# Shaping an antibody to a YdaS family helix-turn-helix protein

The antibody Fv studied here covers a short helix, the loop after it and the start of the next helix on a YdaS family helix-turn-helix protein from Laribacter hongkongensis. Every structure and every effect on binding comes from computation rather than experiment.

Target: MTLAEYFKKHRGRRVPMAKAMGIDPVYLSQMSCGSKPVPVHRALQIADLTQGEVSVSELRSDLSWLEVKVDFAQAAGHTPRRSLPVAD

Starting design: VH: EVQLVESGGGLVQPGGSLRLSCAASEIIISKSNMRWVRQAPGKGLEWVSDIYDDGDTAYADSVKGRFSISRDNSKNTMYLQMSDLRAEDTAVYYCAREGGLRNRENVVWGQGTTVTVSS VL: DIQMTQSPASLSASVGDRVTISCQASQDVYDSLNWYQHKPGRAPKLLIFDASKLATGVPSRFSGSGSGTHFTLTISSLQPEDIATYYCLQQYGSKDTFGGGTKVEIK

Numbering is sequential along each chain. Antibody residues carry VH or VL, and all others belong to the target. Each variant is built from and compared with the incumbent, the best design so far.

## 1. What happens with VH E98N and VL Y30W?

VH E98 hydrogen-bonds to target S35, and VL Y30 rests against P39 and H41. The variant is more likely to bind, by the model, and becomes the incumbent.

VL W30 keeps both contacts, while VH N98 only grazes S35 and VH R102 loses its salt bridge to E58. The broader ring may cover the proline and histidine better, though either mutation could be responsible.

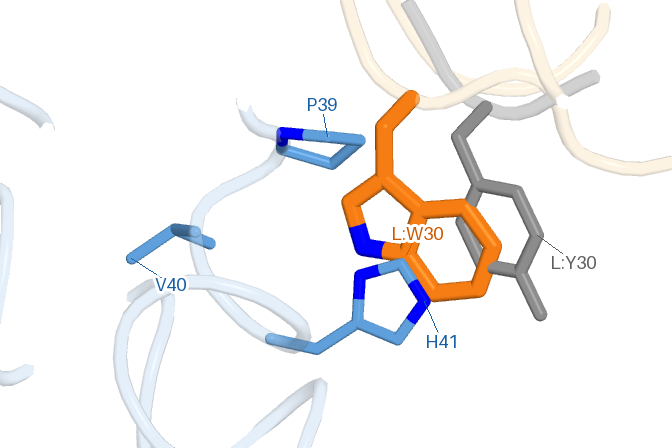
VL Y30W beside target P39, V40 and H41, with the old side chain gray, the new one orange and target residues blue. Throughout, dashed lines are the polar contacts of just the one model drawn; the description keeps to bonds found in a majority of the models.

## 2. How do VL W30I, Q91N and S94P fare?

VL W30 lies on P39 and H41, and VL Q91 on K36. VL S94 touches D24, V26 and Y27, and its backbone bonds to Q30 and K36. The model finds this variant far less likely to bind, so it is dropped.

VL I30 keeps its partners and VL N91 adds P37, but VL P94 loses Y27 and the K36 bond, and VL Y92 lets go of H41. Proline lacks a backbone NH and stiffens loops, which may unsettle CDR-L3.

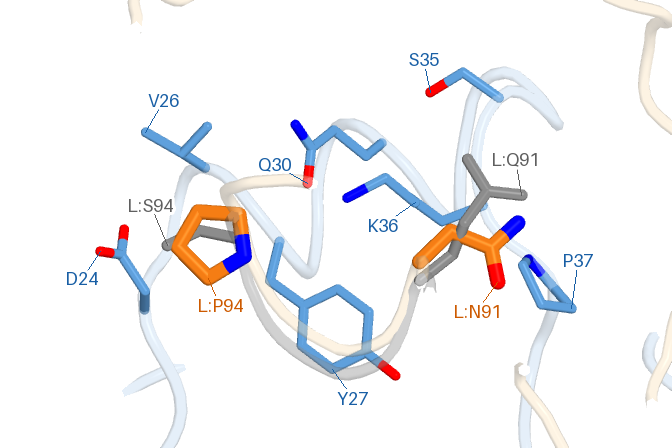
VL S94P and Q91N near target D24, V26, Y27, Q30 and K36.

## 3. What comes of VH Y52Q, R102K and R104K?

VH Y52 hydrogen-bonds to Q30 and leans on C33 and S35. VH R104 lies against G34 and P37, while VH R102 has no lasting contact. Binding becomes much less likely in the model, and the incumbent stays.

VH Q52 touches only Q30, and neither lysine holds the target. Losing the flat guanidinium of VH R104 against the loop is one plausible cost.

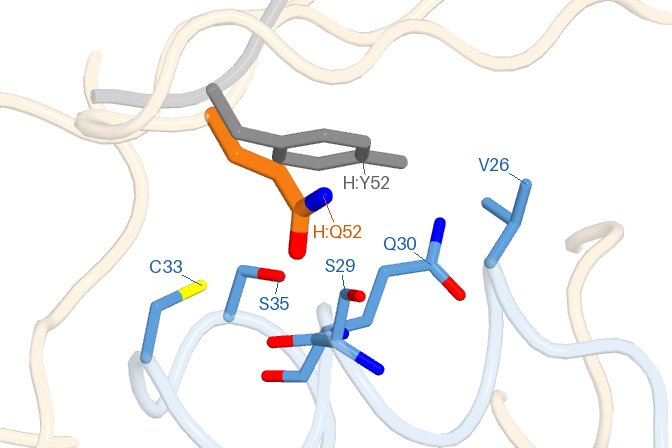
VH Y52Q near target Q30, C33 and S35.

## 4. What do VH L101S and VL Q91L do?

VH L101 touches T2 and G34 and shares a backbone hydrogen bond with C33. VL Q91 rests on K36. By the model, the variant is about as likely to bind as the incumbent, which is retained.

VH S101 hydrogen-bonds to the backbone of S32 and G34, VL L91 adds P37, and VH R102 regains E58. These gains may offset the leucine's lost contacts.

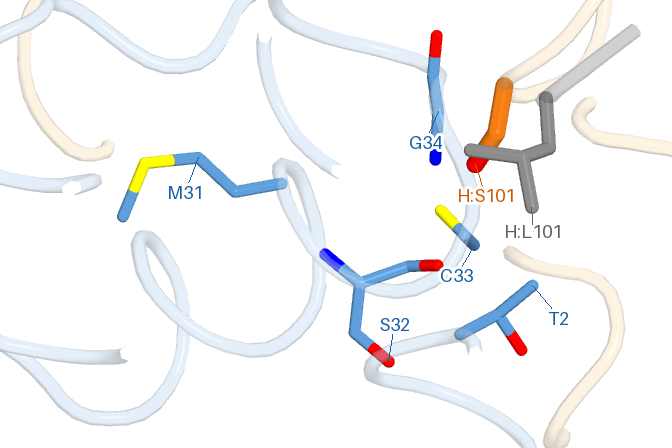
VH L101S beside target T2, S32, C33 and G34.

## 5. What follows from VL Y92N and D96G?

VL Y92 packs against Y27, P39 and H41 and hydrogen-bonds to H41 and R42. VL D96 forms a salt bridge with K36. The model rates the variant far less likely to bind, and it is set aside.

The antibody sits differently, with VL N92 bonding to R11, G12 and R13 and VL G96 making no stable contact. Removing both ring and charge probably leaves too little to hold the original position.

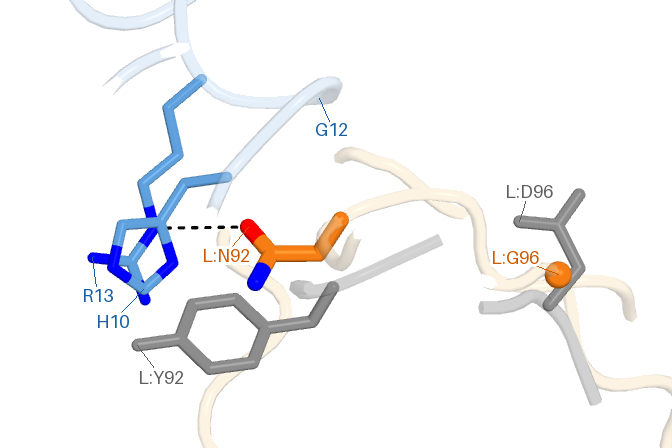
VL Y92N and D96G near target H10, G12 and R13, with the old binder laid onto the new pose.

## 6. How does the model judge VH Y52S and VL K53S?

VH Y52 contacts Q30, C33 and S35, and VL K53 pairs with D62. It judges the variant more likely to bind, so both mutations carry forward.

VH S52 just brushes S29, and VL S53 has no settled partner. The contacts do not explain the gain, but evidently neither old side chain is essential.

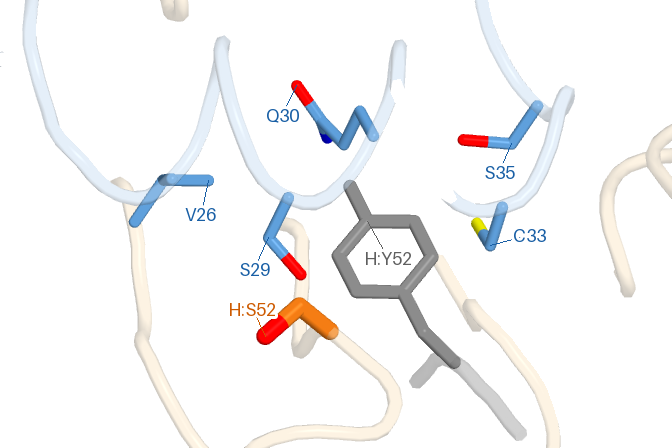
VH Y52S near target S29, Q30, C33 and S35.

## 7. What is the effect of VL Q91E and D96R?

Both original residues meet K36, VL Q91 by packing and VL D96 through a salt bridge. The predicted likelihood of binding falls sharply, leaving the incumbent in place.

The pose changes again, with VL E91 skimming G12 and VL R96 near the like-charged R11. Both replacements of VL D96 accompany a shift, suggesting that its pairing with K36 helps position the antibody.

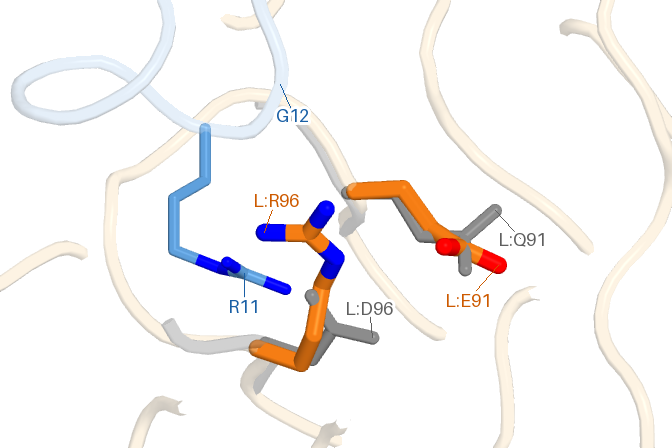
VL Q91E and D96R near target R11 and G12, with the old binder laid onto the new pose.

## 8. Where do VH L101F and VL G93S lead?

VH L101 touches T2, C33 and G34 and bonds to the C33 backbone. The backbone of VL G93 bonds to K36. The result is less likely to bind, by the model, and is not kept.

VL S93 preserves its bond, but VL S94 slips off D24. VH F101 keeps G34 and trades T2 and C33 for E58 and L59. Unlike serine, this ring cannot make new hydrogen bonds to the backbone, which may matter.

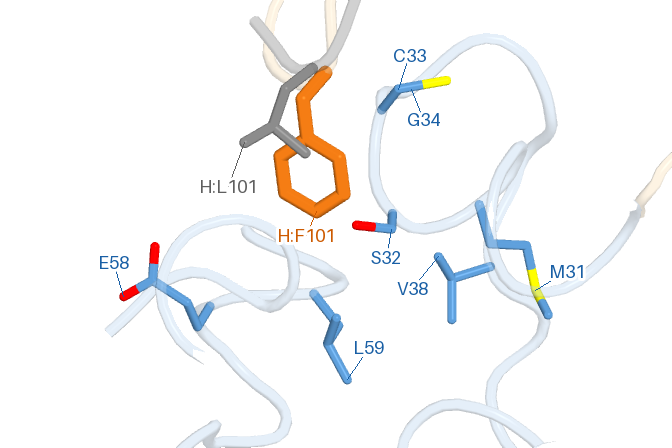
VH L101F among target C33, G34, E58 and L59.

## 9. What about VL W30Q, S32D and G93L?

VL W30 covers P39 and H41, VL S32 lightly touches P37 and P39, and VL G93 bonds to K36. In the model, binding is far less likely, so none is adopted.

No reliable placement emerges, so new contacts cannot be read. A lost ring, a charge beside prolines or bulk in place of glycine could each contribute.

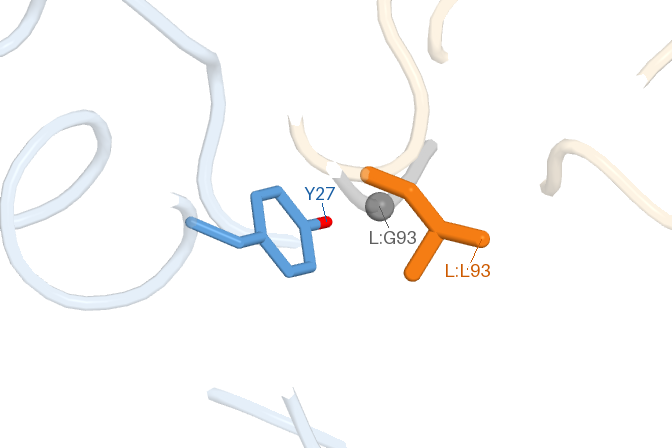
VL G93L near target Y27.

## 10. How do VL W30T and S94Q compare?

VL W30 spans P39 and H41, while VL S94 sits against D24. The pair leaves the antibody much less likely to bind, by the model, and is discarded.

VL Q94 adds V26 and hydrogen bonds to D24 and K36, but VL T30 reaches only P39. Threonine may be too short to cover H41, and extra contacts elsewhere do not rescue the variant.

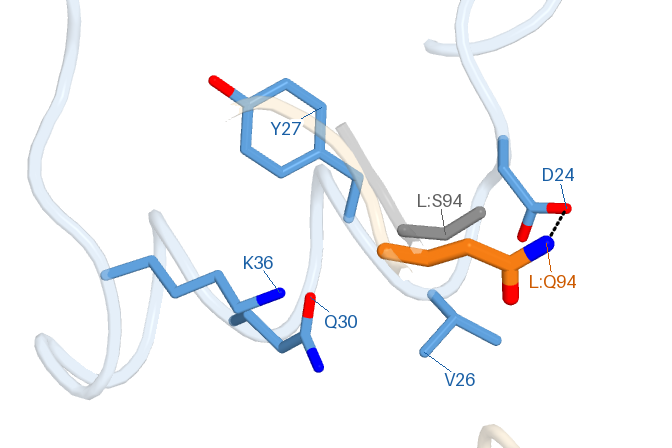
VL S94Q beside target D24, V26 and K36.

## 11. What results from VH D56I and G100N?

VH D56 forms a salt bridge with R14 and touches V26, and VH G100 grazes C33 and G34. The model makes binding far less likely, and the incumbent stands.

VH I56 meets S29 instead, VH N100 adds nothing, and VH R104 leaves G34. Giving up a contact with R14 for little in return may be part of the cost.

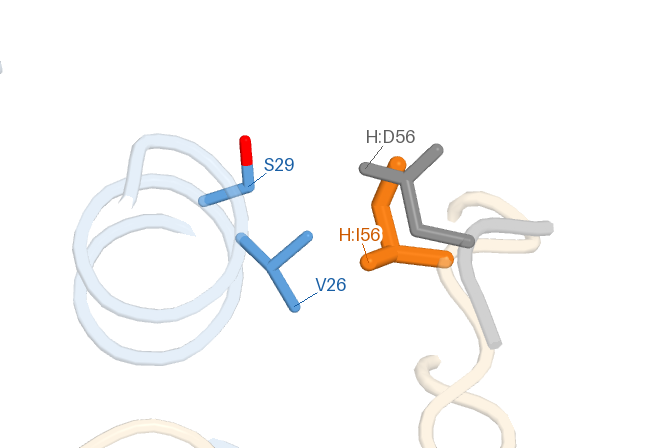
VH D56I near target V26 and S29, with the old binder laid onto the new pose.

## 12. What changes with VH L101H and VL S94K?

VH L101 contacts T2, C33 and G34, and VL S94 contacts D24. This variant is much less likely to bind, the model predicts, and goes no further.

VL K94 gains a salt bridge to D24, packing on V26 and backbone bonds to Q30 and K36. However, VH H101 retains only T2, and VH R104 loses G34. A weaker CDR-H3 grip may outweigh the new charge pair.

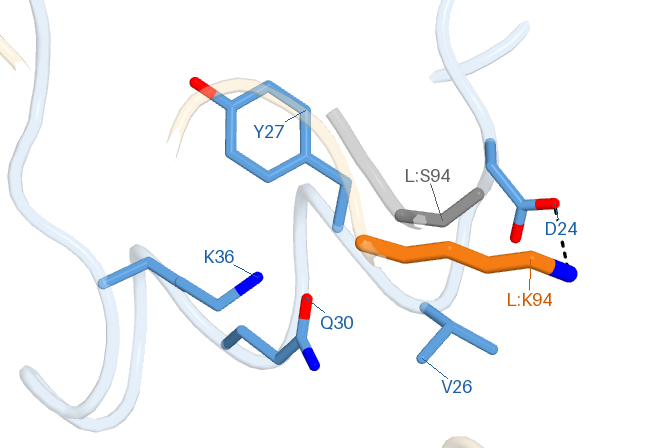
VL S94K beside target D24, V26, Q30 and K36.

## 13. How do VL Q91W and S94H turn out?

VL Q91 lies against K36, and VL S94 against D24. The modelled chance of binding drops steeply, and both mutations are left behind.

The model cannot place the antibody with confidence. Two added rings might crowd CDR-L3, but there are no dependable contacts to confirm this.

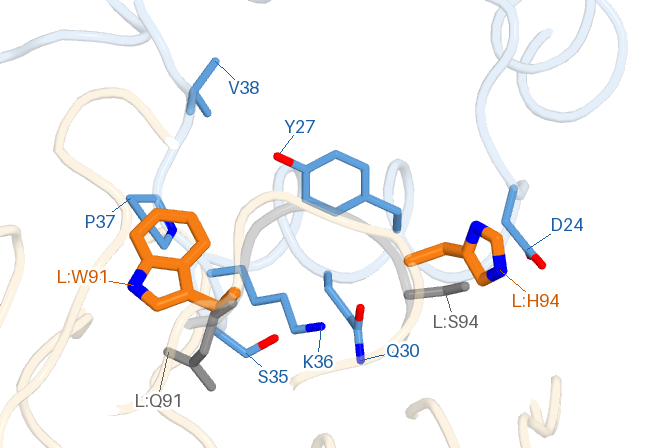
VL S94H and Q91W near target D24, Y27 and K36, with the variant laid onto the earlier design's pose.

## 14. What do VH D56Q and A58D bring?

VH D56 engages R14 and V26, and VH A58 makes glancing contact with V26. By the model, the variant is far less likely to bind, so the incumbent remains.

VH Q56 hydrogen-bonds to S29 and VH D58 presses on V26, while VH R104 loses G34 and VL S94 loses D24. An R14 contact again goes unreplaced, and a charge against valine is probably a poor match.

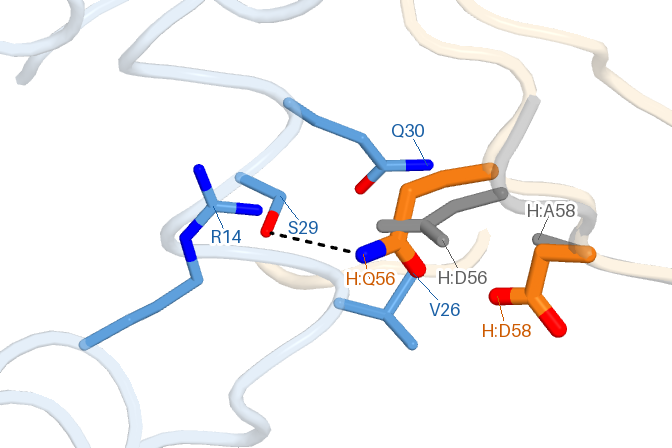
VH D56Q and A58D near target R14, V26 and S29, with the old binder laid onto the new pose.

## 15. What happens with VH D54W, VH D56G and VL Q91N?

Both aspartates form salt bridges with R14. VH D54 also hydrogen-bonds to S29, VH D56 touches V26, and VL Q91 rests on K36. The model finds the variant more likely to bind, making it the incumbent.

VH W54 packs against R14 and S29, VH G56 skims V26, VL N91 keeps K36, and VH N33 gains a hydrogen bond to Q30. Tryptophan can stack against arginine, which may replace both salt bridges, and glycine may give it room. No mutation is tested alone, so the credit is shared.

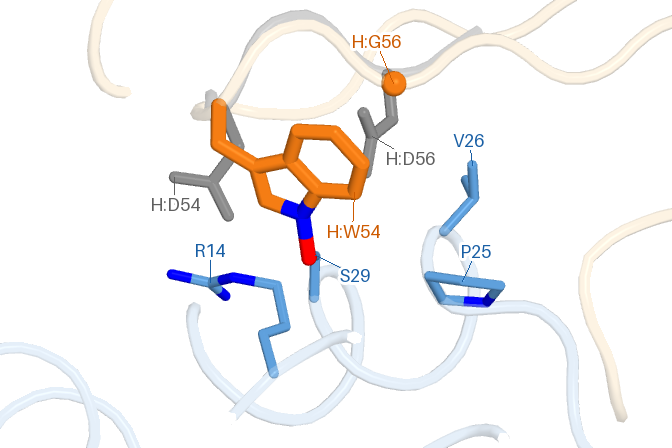
VH D54W and D56G beside target R14, V26 and S29.

## What does this target want from a binder?

The best design is variant 15: VH: EVQLVESGGGLVQPGGSLRLSCAASEIIISKSNMRWVRQAPGKGLEWVSDISDWGGTAYADSVKGRFSISRDNSKNTMYLQMSDLRAEDTAVYYCARNGGLRNRENVVWGQGTTVTVSS VL: DIQMTQSPASLSASVGDRVTISCQASQDVWDSLNWYQHKPGRAPKLLIFDASSLATGVPSRFSGSGSGTHFTLTISSLQPEDIATYYCLQNYGSKDTFGGGTKVEIK

It carries VH Y52S, D54W, D56G and E98N with VL Y30W, K53S and Q91N. By the model, it is far more likely to bind than the starting design, and its interface is confidently predicted.

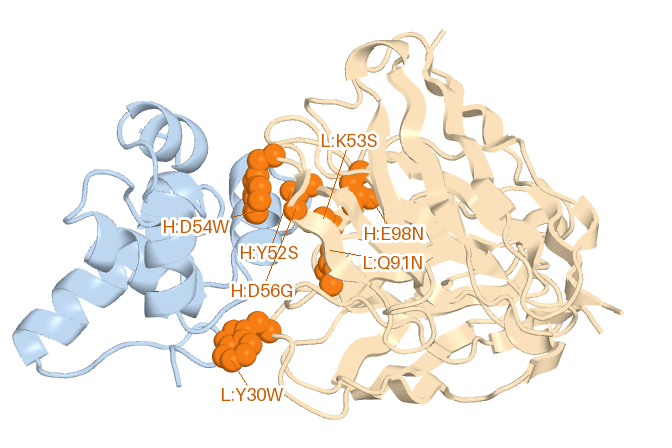
The final complex, with the target pale blue, the binder pale orange and side chains that differ from the start as orange spheres.

The predictions favor aromatic cover for target P39 and H41, supplied by VL W30 and by VL Y92, which also hydrogen-bonds to H41 and R42. They favor an acid at VL 96 facing K36, and VL D31 pairs with R60 in both the starting and final designs. R14 accepts either acids at VH 54 and 56 or, in the best design, tryptophan and glycine.

Along target C33 to P37, the predictions favor close backbone contact from VH L101, VH R104 and VL G93, with serine a possible alternative at VH 101. Serine suits VH 52 near Q30 and VL 94 near D24.

Changes to avoid, judging from combined mutations, include shrinking VL W30 or Y92, removing the charge of VL D96, enlarging VL G93 or S94, putting a ring at VH 101, and removing VH D56 without giving R14 another partner.